The starting design is a nanobody modelled against a SnoaL-like domain-containing protein from Alphaproteobacteria. It sits mainly on the target's loops, reaching them with all three of its complementarity-determining regions (CDRs) and part of its framework.

Target sequence: MSSSEEVVRTWFRRVWEEEDVSAIDEMLQHDTNASGFGSQTLVGPEQFKQMHAALCALISNTKVTFDKFMQQDDWISLLCTINANSTETGKAVSITGSAWIRTGDGKILEGYDHFDFMGLWAQLELLPQDCFEQGLSGQKIK

Starting nanobody: EVQLVESGGGLVQAGGSLRLSCVASGITISGHKMAWYRQPPGNERDWVATITDRAINYADSVKGRFTVSRDNAKNTLYLQMNSLEPEDTATYYCWDSTASIWGQGTLVTVSS

Backbone model:
Amino acid sequence: MSSSEEVVRTWFRRVWEEEDVSAIDEMLQHDTNASGFGSQTLVGPEQFKQMHAALCALISNTKVTFDKFMQQDDWISLLCTINANSTETGKAVSITGSAWIRTGDGKILEGYDHFDFMGLWAQLELLPQDCFEQGLSGQKIK
Amino acid sequence: EVQLVESGGGLVQAGGSLRLSCVASGITISGHKMAWYRQPPGNERDWVATITDRAINYADSVKGRFTVSRDNAKNTLYLQMNSLEPEDTATYYCWDSTASIWGQGTLVTVSS
């Protein structure tokens, strides 16, 4: 296992499965950028912790399965499945996603995440279950 | 010092009951997202239950047999375990997600 692969697997395990906030301070630099969490790029540990806390309030018992894992130089490209339970209701939720992550010296330097948050919101009953189909029809989602 | 200390583990026969306590010091647990996890011998850590101020949820394997409660005045989280089965044998850990801290664990052994 390469050092980049080890860093990225440790990142997902500690940050998302273990909800370990100290990993964010240990593994991000002050200027690490992360995109894919809304329309804004998150910069640095403090902005990431705010988004992380919000997601961890919504889901619990998170387990990450890596379906594909590729590396070129300092870059990791991955596909994964996220399984969890709604914190409010206990219902199982499952989404897939991908990430492109650049590492260096045991740290995350930049990350570009593409997770199915619309599917997550639907499973958490924050959006209608058919929100994707409504959008495909060109209708405002209600 | 900030810590969570579990107690109440021990040896019990199948069908029996135990109550685990997790006493917090150095932090106040009121309003925190907290959970119980367990690690069976030689296996990975398994989720048991999560508690917030709004909801308590359980793994399917323990639903109906285990009950989580929190006493904010005593700064203590509890796990009442009834109808214990040998498969419940594990080290049980208290976890405070909000404070990012784990307890040391308490061993529960269920004999057949």

Residues are numbered sequentially along each chain, not by an antibody scheme. The binder's Lys33, Trp95 and Ser97 gather around the target's Glu19, with Ser100 nearby. In CDR2, Ala55 and Asn57 meet the target loop around Thr87 and Glu88, while framework Trp47 rests on the target's Asn61 and Asn85. All structures and binding outcomes here are computed, and none has been checked by experiment.

The first variant changes asparagine 57 to serine and tryptophan 95 to serine, and computed binding goes down. Asn57 lies against the target's Gly90 and hydrogen-bonds to its backbone and that of Thr87, while Trp95, in CDR3, leans on the target's Glu19. With two smaller side chains, the nanobody cannot be placed reliably. Lost contact surface is a plausible cause, but the blame cannot be divided between the mutations. The starting design remains the incumbent, the best so far and the base for the next variant.

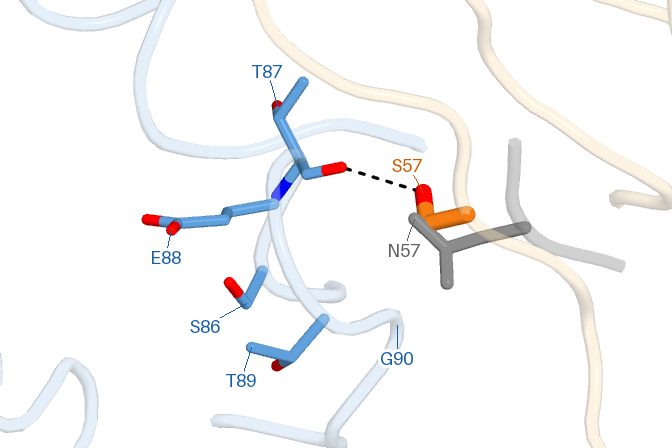
Asparagine 57 to serine beside target residues Ser86 to Gly90, with the old side chain gray, the new one orange and the target blue. Each close-up shows one of several predicted models, with close polar atoms joined by dashes; a bond that most other predictions lack is treated as absent in the text.

Changing threonine 52 to isoleucine brings a large predicted loss. This CDR2 threonine only grazes the target's Thr87, and the variant has no dependable pose, so the contacts do not explain the drop.

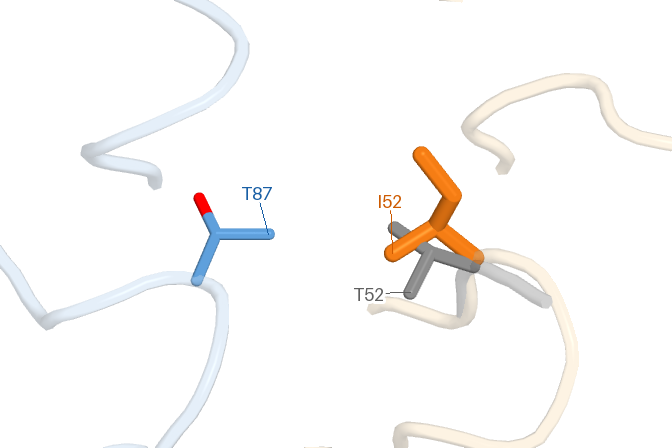
Threonine 52 to isoleucine near the target's Thr87, with the variant laid onto the earlier pose.

With serine 97 to asparagine, predicted affinity falls sharply. The serine's hydroxyl, in CDR3, hydrogen-bonds to the target's Glu19. Asparagine can also donate a hydrogen bond, but its longer amide may fit this arrangement poorly. The variant's placement is too uncertain to tell.

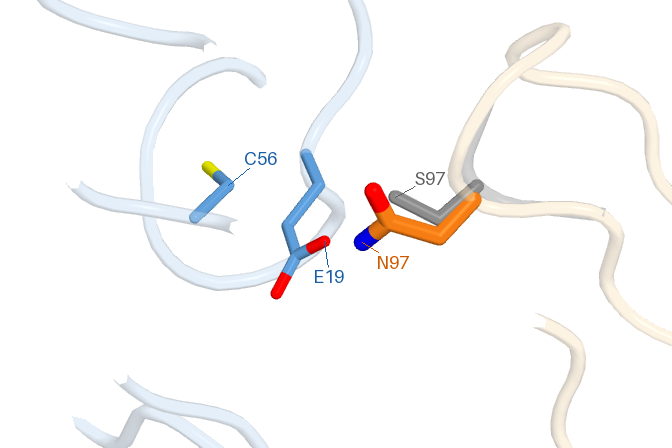
Serine 97 to asparagine, laid onto the earlier pose, with the target's Glu19 and Cys56.

Further along CDR3, serine 100 to isoleucine is predicted to be very harmful. Ser100 hydrogen-bonds to the target backbone at Glu19 and Val21. Isoleucine's branched hydrocarbon offers those polar groups no partner, which may be why no convincing pose emerges.

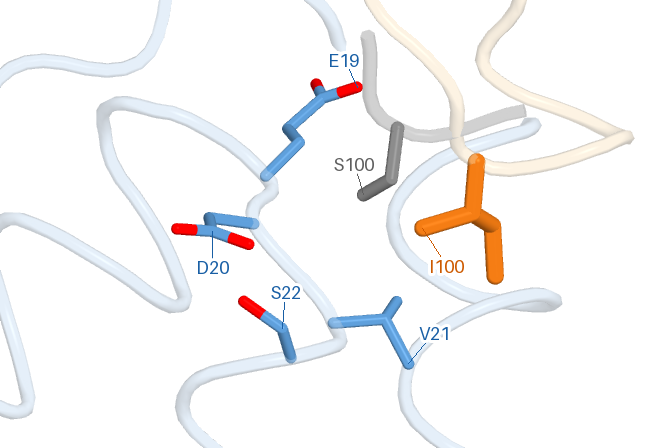
Serine 100 to isoleucine beside the target's Glu19, Asp20, Val21 and Ser22.

Turning serine 100 to glycine also sends computed binding far down, again without a settled pose. Glycine adds no bulk, so crowding cannot account for both results. Both replacements remove the hydroxyl, suggesting that a polar link to the target matters here.

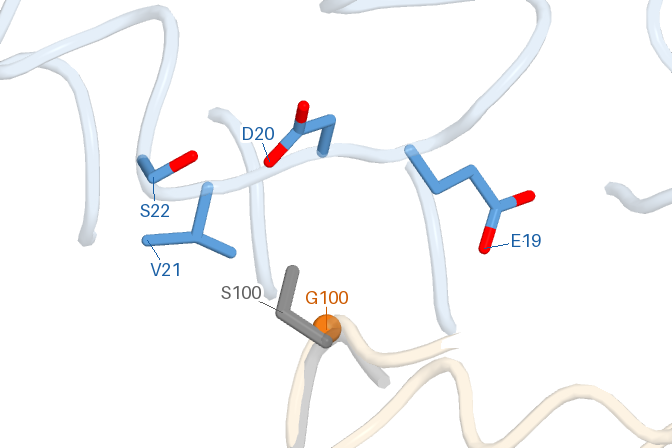
Serine 100 to glycine beside target residues Glu19 to Ser22.

In CDR2, alanine 55 to glycine gives a large predicted loss. Alanine rests against the target's Glu88, whereas the glycine variant cannot be positioned with confidence. Removing the methyl group takes away a little surface and frees the backbone, and either could unsettle this loop.

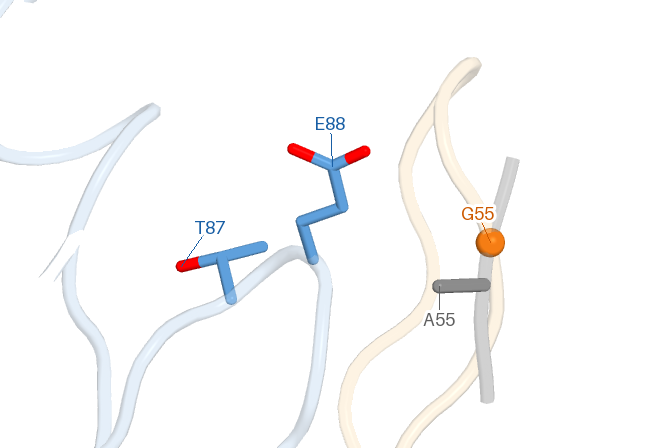
Alanine 55 to glycine next to the target's Thr87 and Glu88.

Mutating asparagine 57 to aspartate makes predicted affinity fall steeply. Aspartate has nearly the same shape, but it is negatively charged and cannot donate hydrogen bonds to the target backbone at Thr87 and Gly90. No reliable pose shows the consequences, though a charge pressed against backbone carbonyls, near the target's acidic Glu88, would probably be costly.

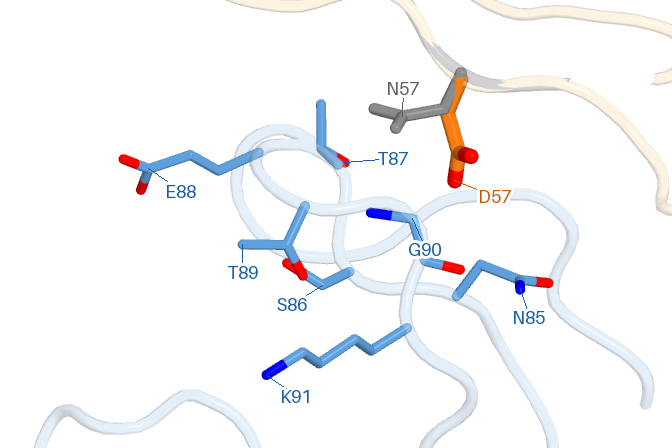
Asparagine 57 to aspartate, laid onto the earlier pose, with target residues Asn85 to Lys91.

Swapping lysine 33 to arginine in CDR1 is predicted to do great harm. Lys33 forms a salt bridge with the target's Glu19 and hydrogen-bonds to Ser60 and the backbone of Cys56 and Ile59. Arginine keeps the charge, yet leaves the pose uncertain. Its broad, flat end likely fits badly among partners arranged around lysine's compact amino group.

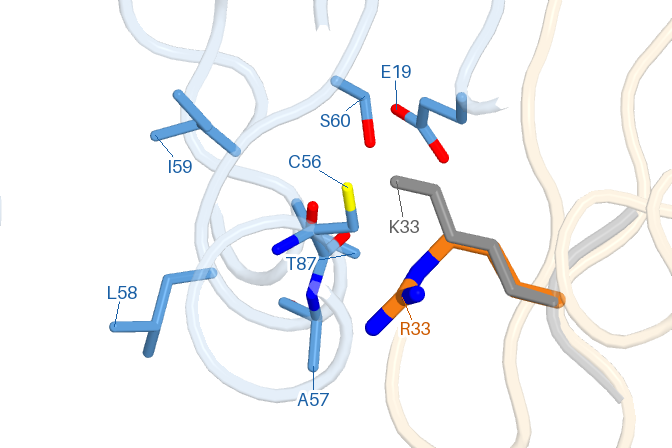
Lysine 33 to arginine, laid onto the earlier pose, among target residues including Glu19, Cys56, Ile59 and Ser60.

Still on the starting design, asparagine 57 to isoleucine produces a predicted gain. The hydrogen bonds to the target backbone disappear, and isoleucine instead nestles against Thr87, Thr89 and Gly90. Threonine and glycine offer carbon surfaces that a nonpolar side chain can cover. Together with the aspartate result, this suggests that an uncharged, close fit matters more here than hydrogen bonding. The variant becomes the incumbent.

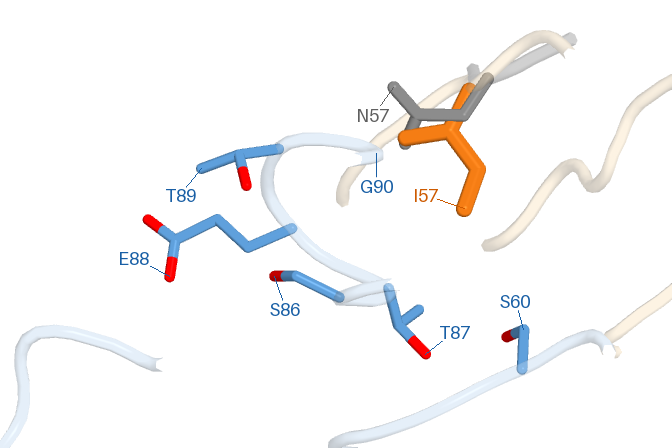
Asparagine 57 to isoleucine with the target's Ser60 and residues Ser86 to Gly90.

When the mutation is arginine 54 to proline, computed binding goes down. Neither residue keeps a steady hold on the target from this CDR2 position, although the binder's Thr52 now rests on the target's Thr87. The contacts do not account for the loss; proline may constrain the loop unfavorably. Arg54 stays.

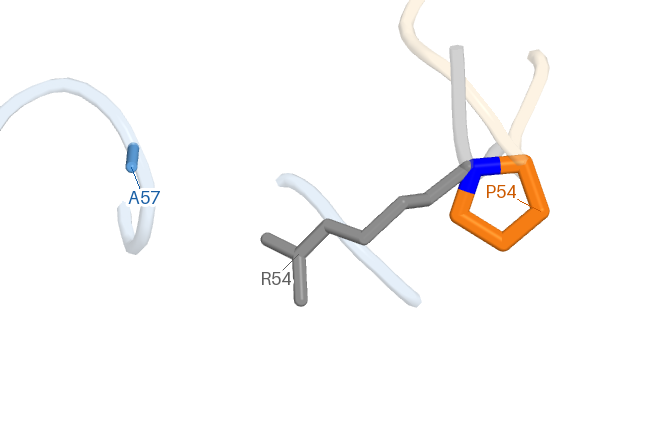
Arginine 54 to proline, shown with the target's Ala57.

Next door, alanine 55 to serine is predicted to be helpful. Serine preserves the contact with the target's Glu88 and adds a hydrogen bond to the backbone of Thr87. Where glycine removes a small side chain, serine keeps it and gives it a polar tip, which seems to suit the loop's exposed backbone. The incumbent now carries Ser55 and Ile57.

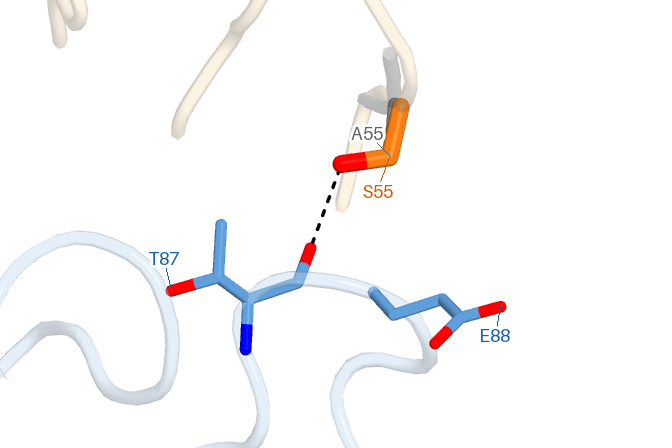
Alanine 55 to serine next to the target's Thr87 and Glu88.

Tried on this new background, serine 97 to asparagine again causes a large predicted loss. This time there is a pose to inspect: asparagine hydrogen-bonds to the target's Glu19, as serine does, but the binder's Lys33 no longer presses against the target's Ser60. The longer side chain may keep its bond at the expense of the surrounding fit, though that is a modest change for so large a drop. The mutation is not kept.

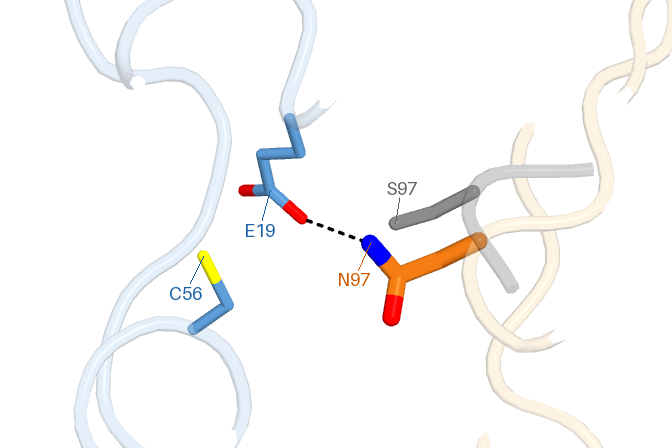
Serine 97 to asparagine with the target's Glu19 and Cys56.

Combining serine 97 to asparagine with serine 100 to arginine makes predicted affinity rise. The nanobody shifts, and both positions find new partners on a target helix. In the incumbent, Ser100 only brushes Glu19, Asp20 and Val21, whereas the long Arg100 hydrogen-bonds to His52 and the backbone of Lys49 and lies against Ala53. Position 97 leaves Glu19, with asparagine bonding to the backbone of Ala53 and touching Cys56.

The shift is felt elsewhere too. The binder's Lys33 trades its packing against Ser60 for Cys56, Ala57 and Thr87, while Trp47 loses the target's Asn85 and Ile57 loses Thr89. Since Asn97 alone is predicted to be harmful, arginine apparently favors a pose in which the asparagine becomes useful. Arg100 is not tested with Ser97, so its effect alone is unknown. Both mutations join the incumbent.

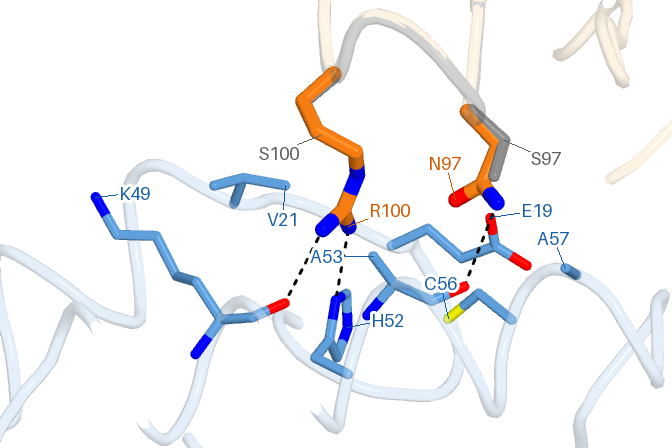
Serine 97 to asparagine and serine 100 to arginine, with the old binder laid onto the new pose and target residues including Glu19, Lys49, His52, Ala53 and Cys56.

From there, arginine 100 to asparagine drives computed binding down sharply. The shorter residue gives up the target's Lys49, His52 and Ala53 and hydrogen-bonds to Asp20. The pose moves and earlier contacts return: the binder's Asn97 bonds to Glu19, Trp47 regains Asn85 and Ile57 regains Thr89, while Lys33 loses its new packing. Arginine's reach appears necessary to hold the nanobody on the helix, and Arg100 is retained.

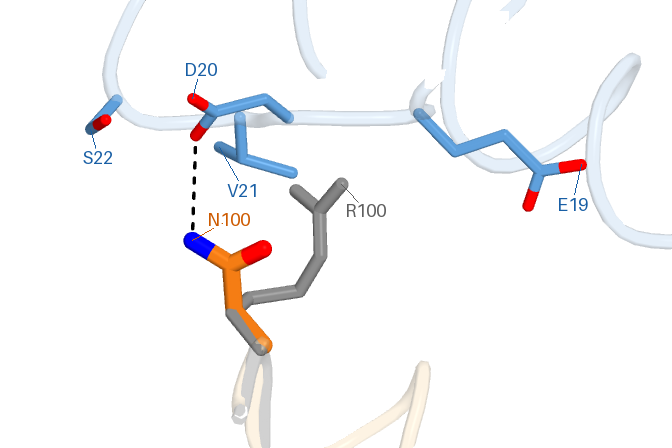
Arginine 100 to asparagine beside target residues Glu19 to Ser22, with the old binder laid onto the new pose.

Changing asparagine 97 to glycine results in a heavy predicted loss. The hydrogen bond to the target's Ala53 and the contact with Cys56 vanish, leaving only a faint touch on Glu19. Again the pose shifts, with the binder's Lys33, Trp47 and Ile57 reverting to their earlier packing. Arg100 is still present, so it seems to need support from position 97. The incumbent stands.

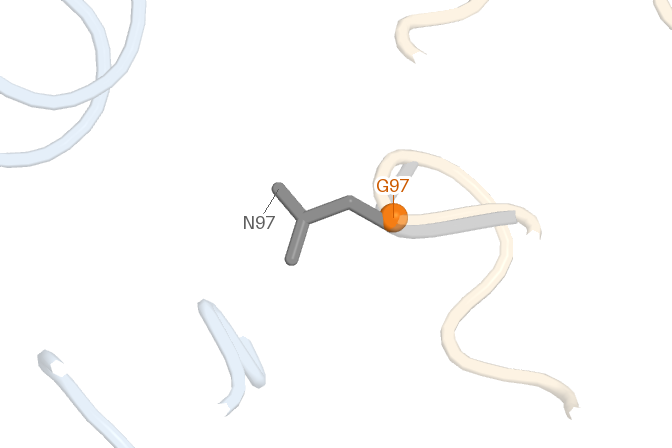
Asparagine 97 to glycine, with the old binder laid onto the new pose.

Pairing lysine 33 to alanine with asparagine 97 to leucine is predicted to be severely harmful. Alanine cannot replace lysine's hydrogen bonds to the target's Cys56, Ile59 and Ser60, and leucine has no amide to offer the backbone of Ala53. No trustworthy pose remains. Losing these polar links is the likely cause, though neither mutation's share can be isolated, and both are dropped.

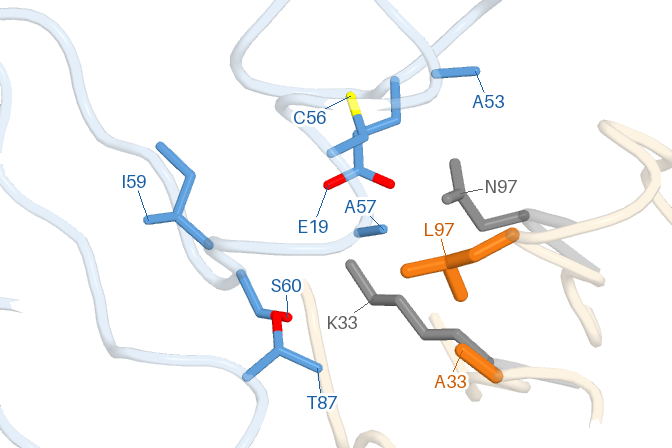
Lysine 33 to alanine and asparagine 97 to leucine among target residues including Ala53, Cys56, Ile59 and Ser60.

The best design overall therefore carries alanine 55 to serine, asparagine 57 to isoleucine, serine 97 to asparagine and serine 100 to arginine. Its computed binding is far better than the starting design's, and its interface is predicted with confidence.

Final nanobody: EVQLVESGGGLVQAGGSLRLSCVASGITISGHKMAWYRQPPGNERDWVATITDRSIIYADSVKGRFTVSRDNAKNTLYLQMNSLEPEDTATYYCWDNTARIWGQGTLVTVSS

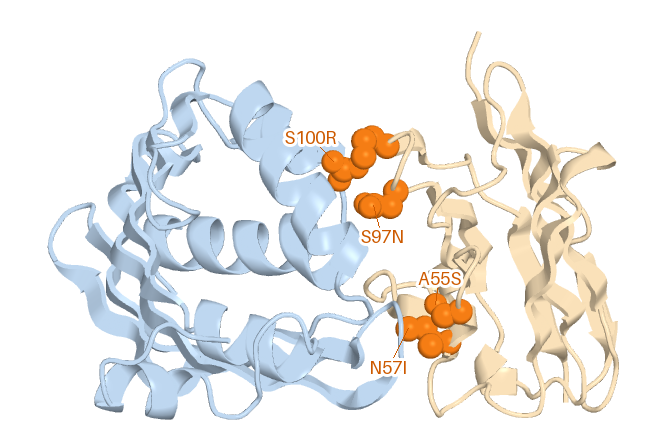
The final complex, with the target pale blue, the binder pale orange and the side chains that differ from the start as orange spheres.

Against this target, the predictions favor a binder anchored by lysine at position 33, whose compact charged tip bonds to the target's Ser60 and the backbone of Cys56 and Ile59. Along the target's Thr87 to Gly90 stretch, they favor a small hydrogen-bonding residue at binder position 55 and an uncharged, close-fitting one at 57, with serine and isoleucine the best of those tried. In CDR3, they favor Asn97 and Arg100 as a pair, a short amide and a long basic side chain that together engage the helix from Lys49 to Cys56.

Unchanged residues complete the modelled interface. The binder's aromatic Tyr37, Trp95 and Trp102 surround the target's Glu19, and Trp47 covers Ser60 and Asn61. The binder's Asp46 and Arg54 form salt bridges with the target's Lys63 and Glu88, respectively. Most of these positions are never varied, so their importance is inferred from contacts alone.

The predictions disfavor arginine at 33, isoleucine at 52, proline at 54, aspartate at 57, and glycine at 55, 97 or 100. They also argue against isoleucine or asparagine at 100, and against using Asn97 without Arg100 to accompany it.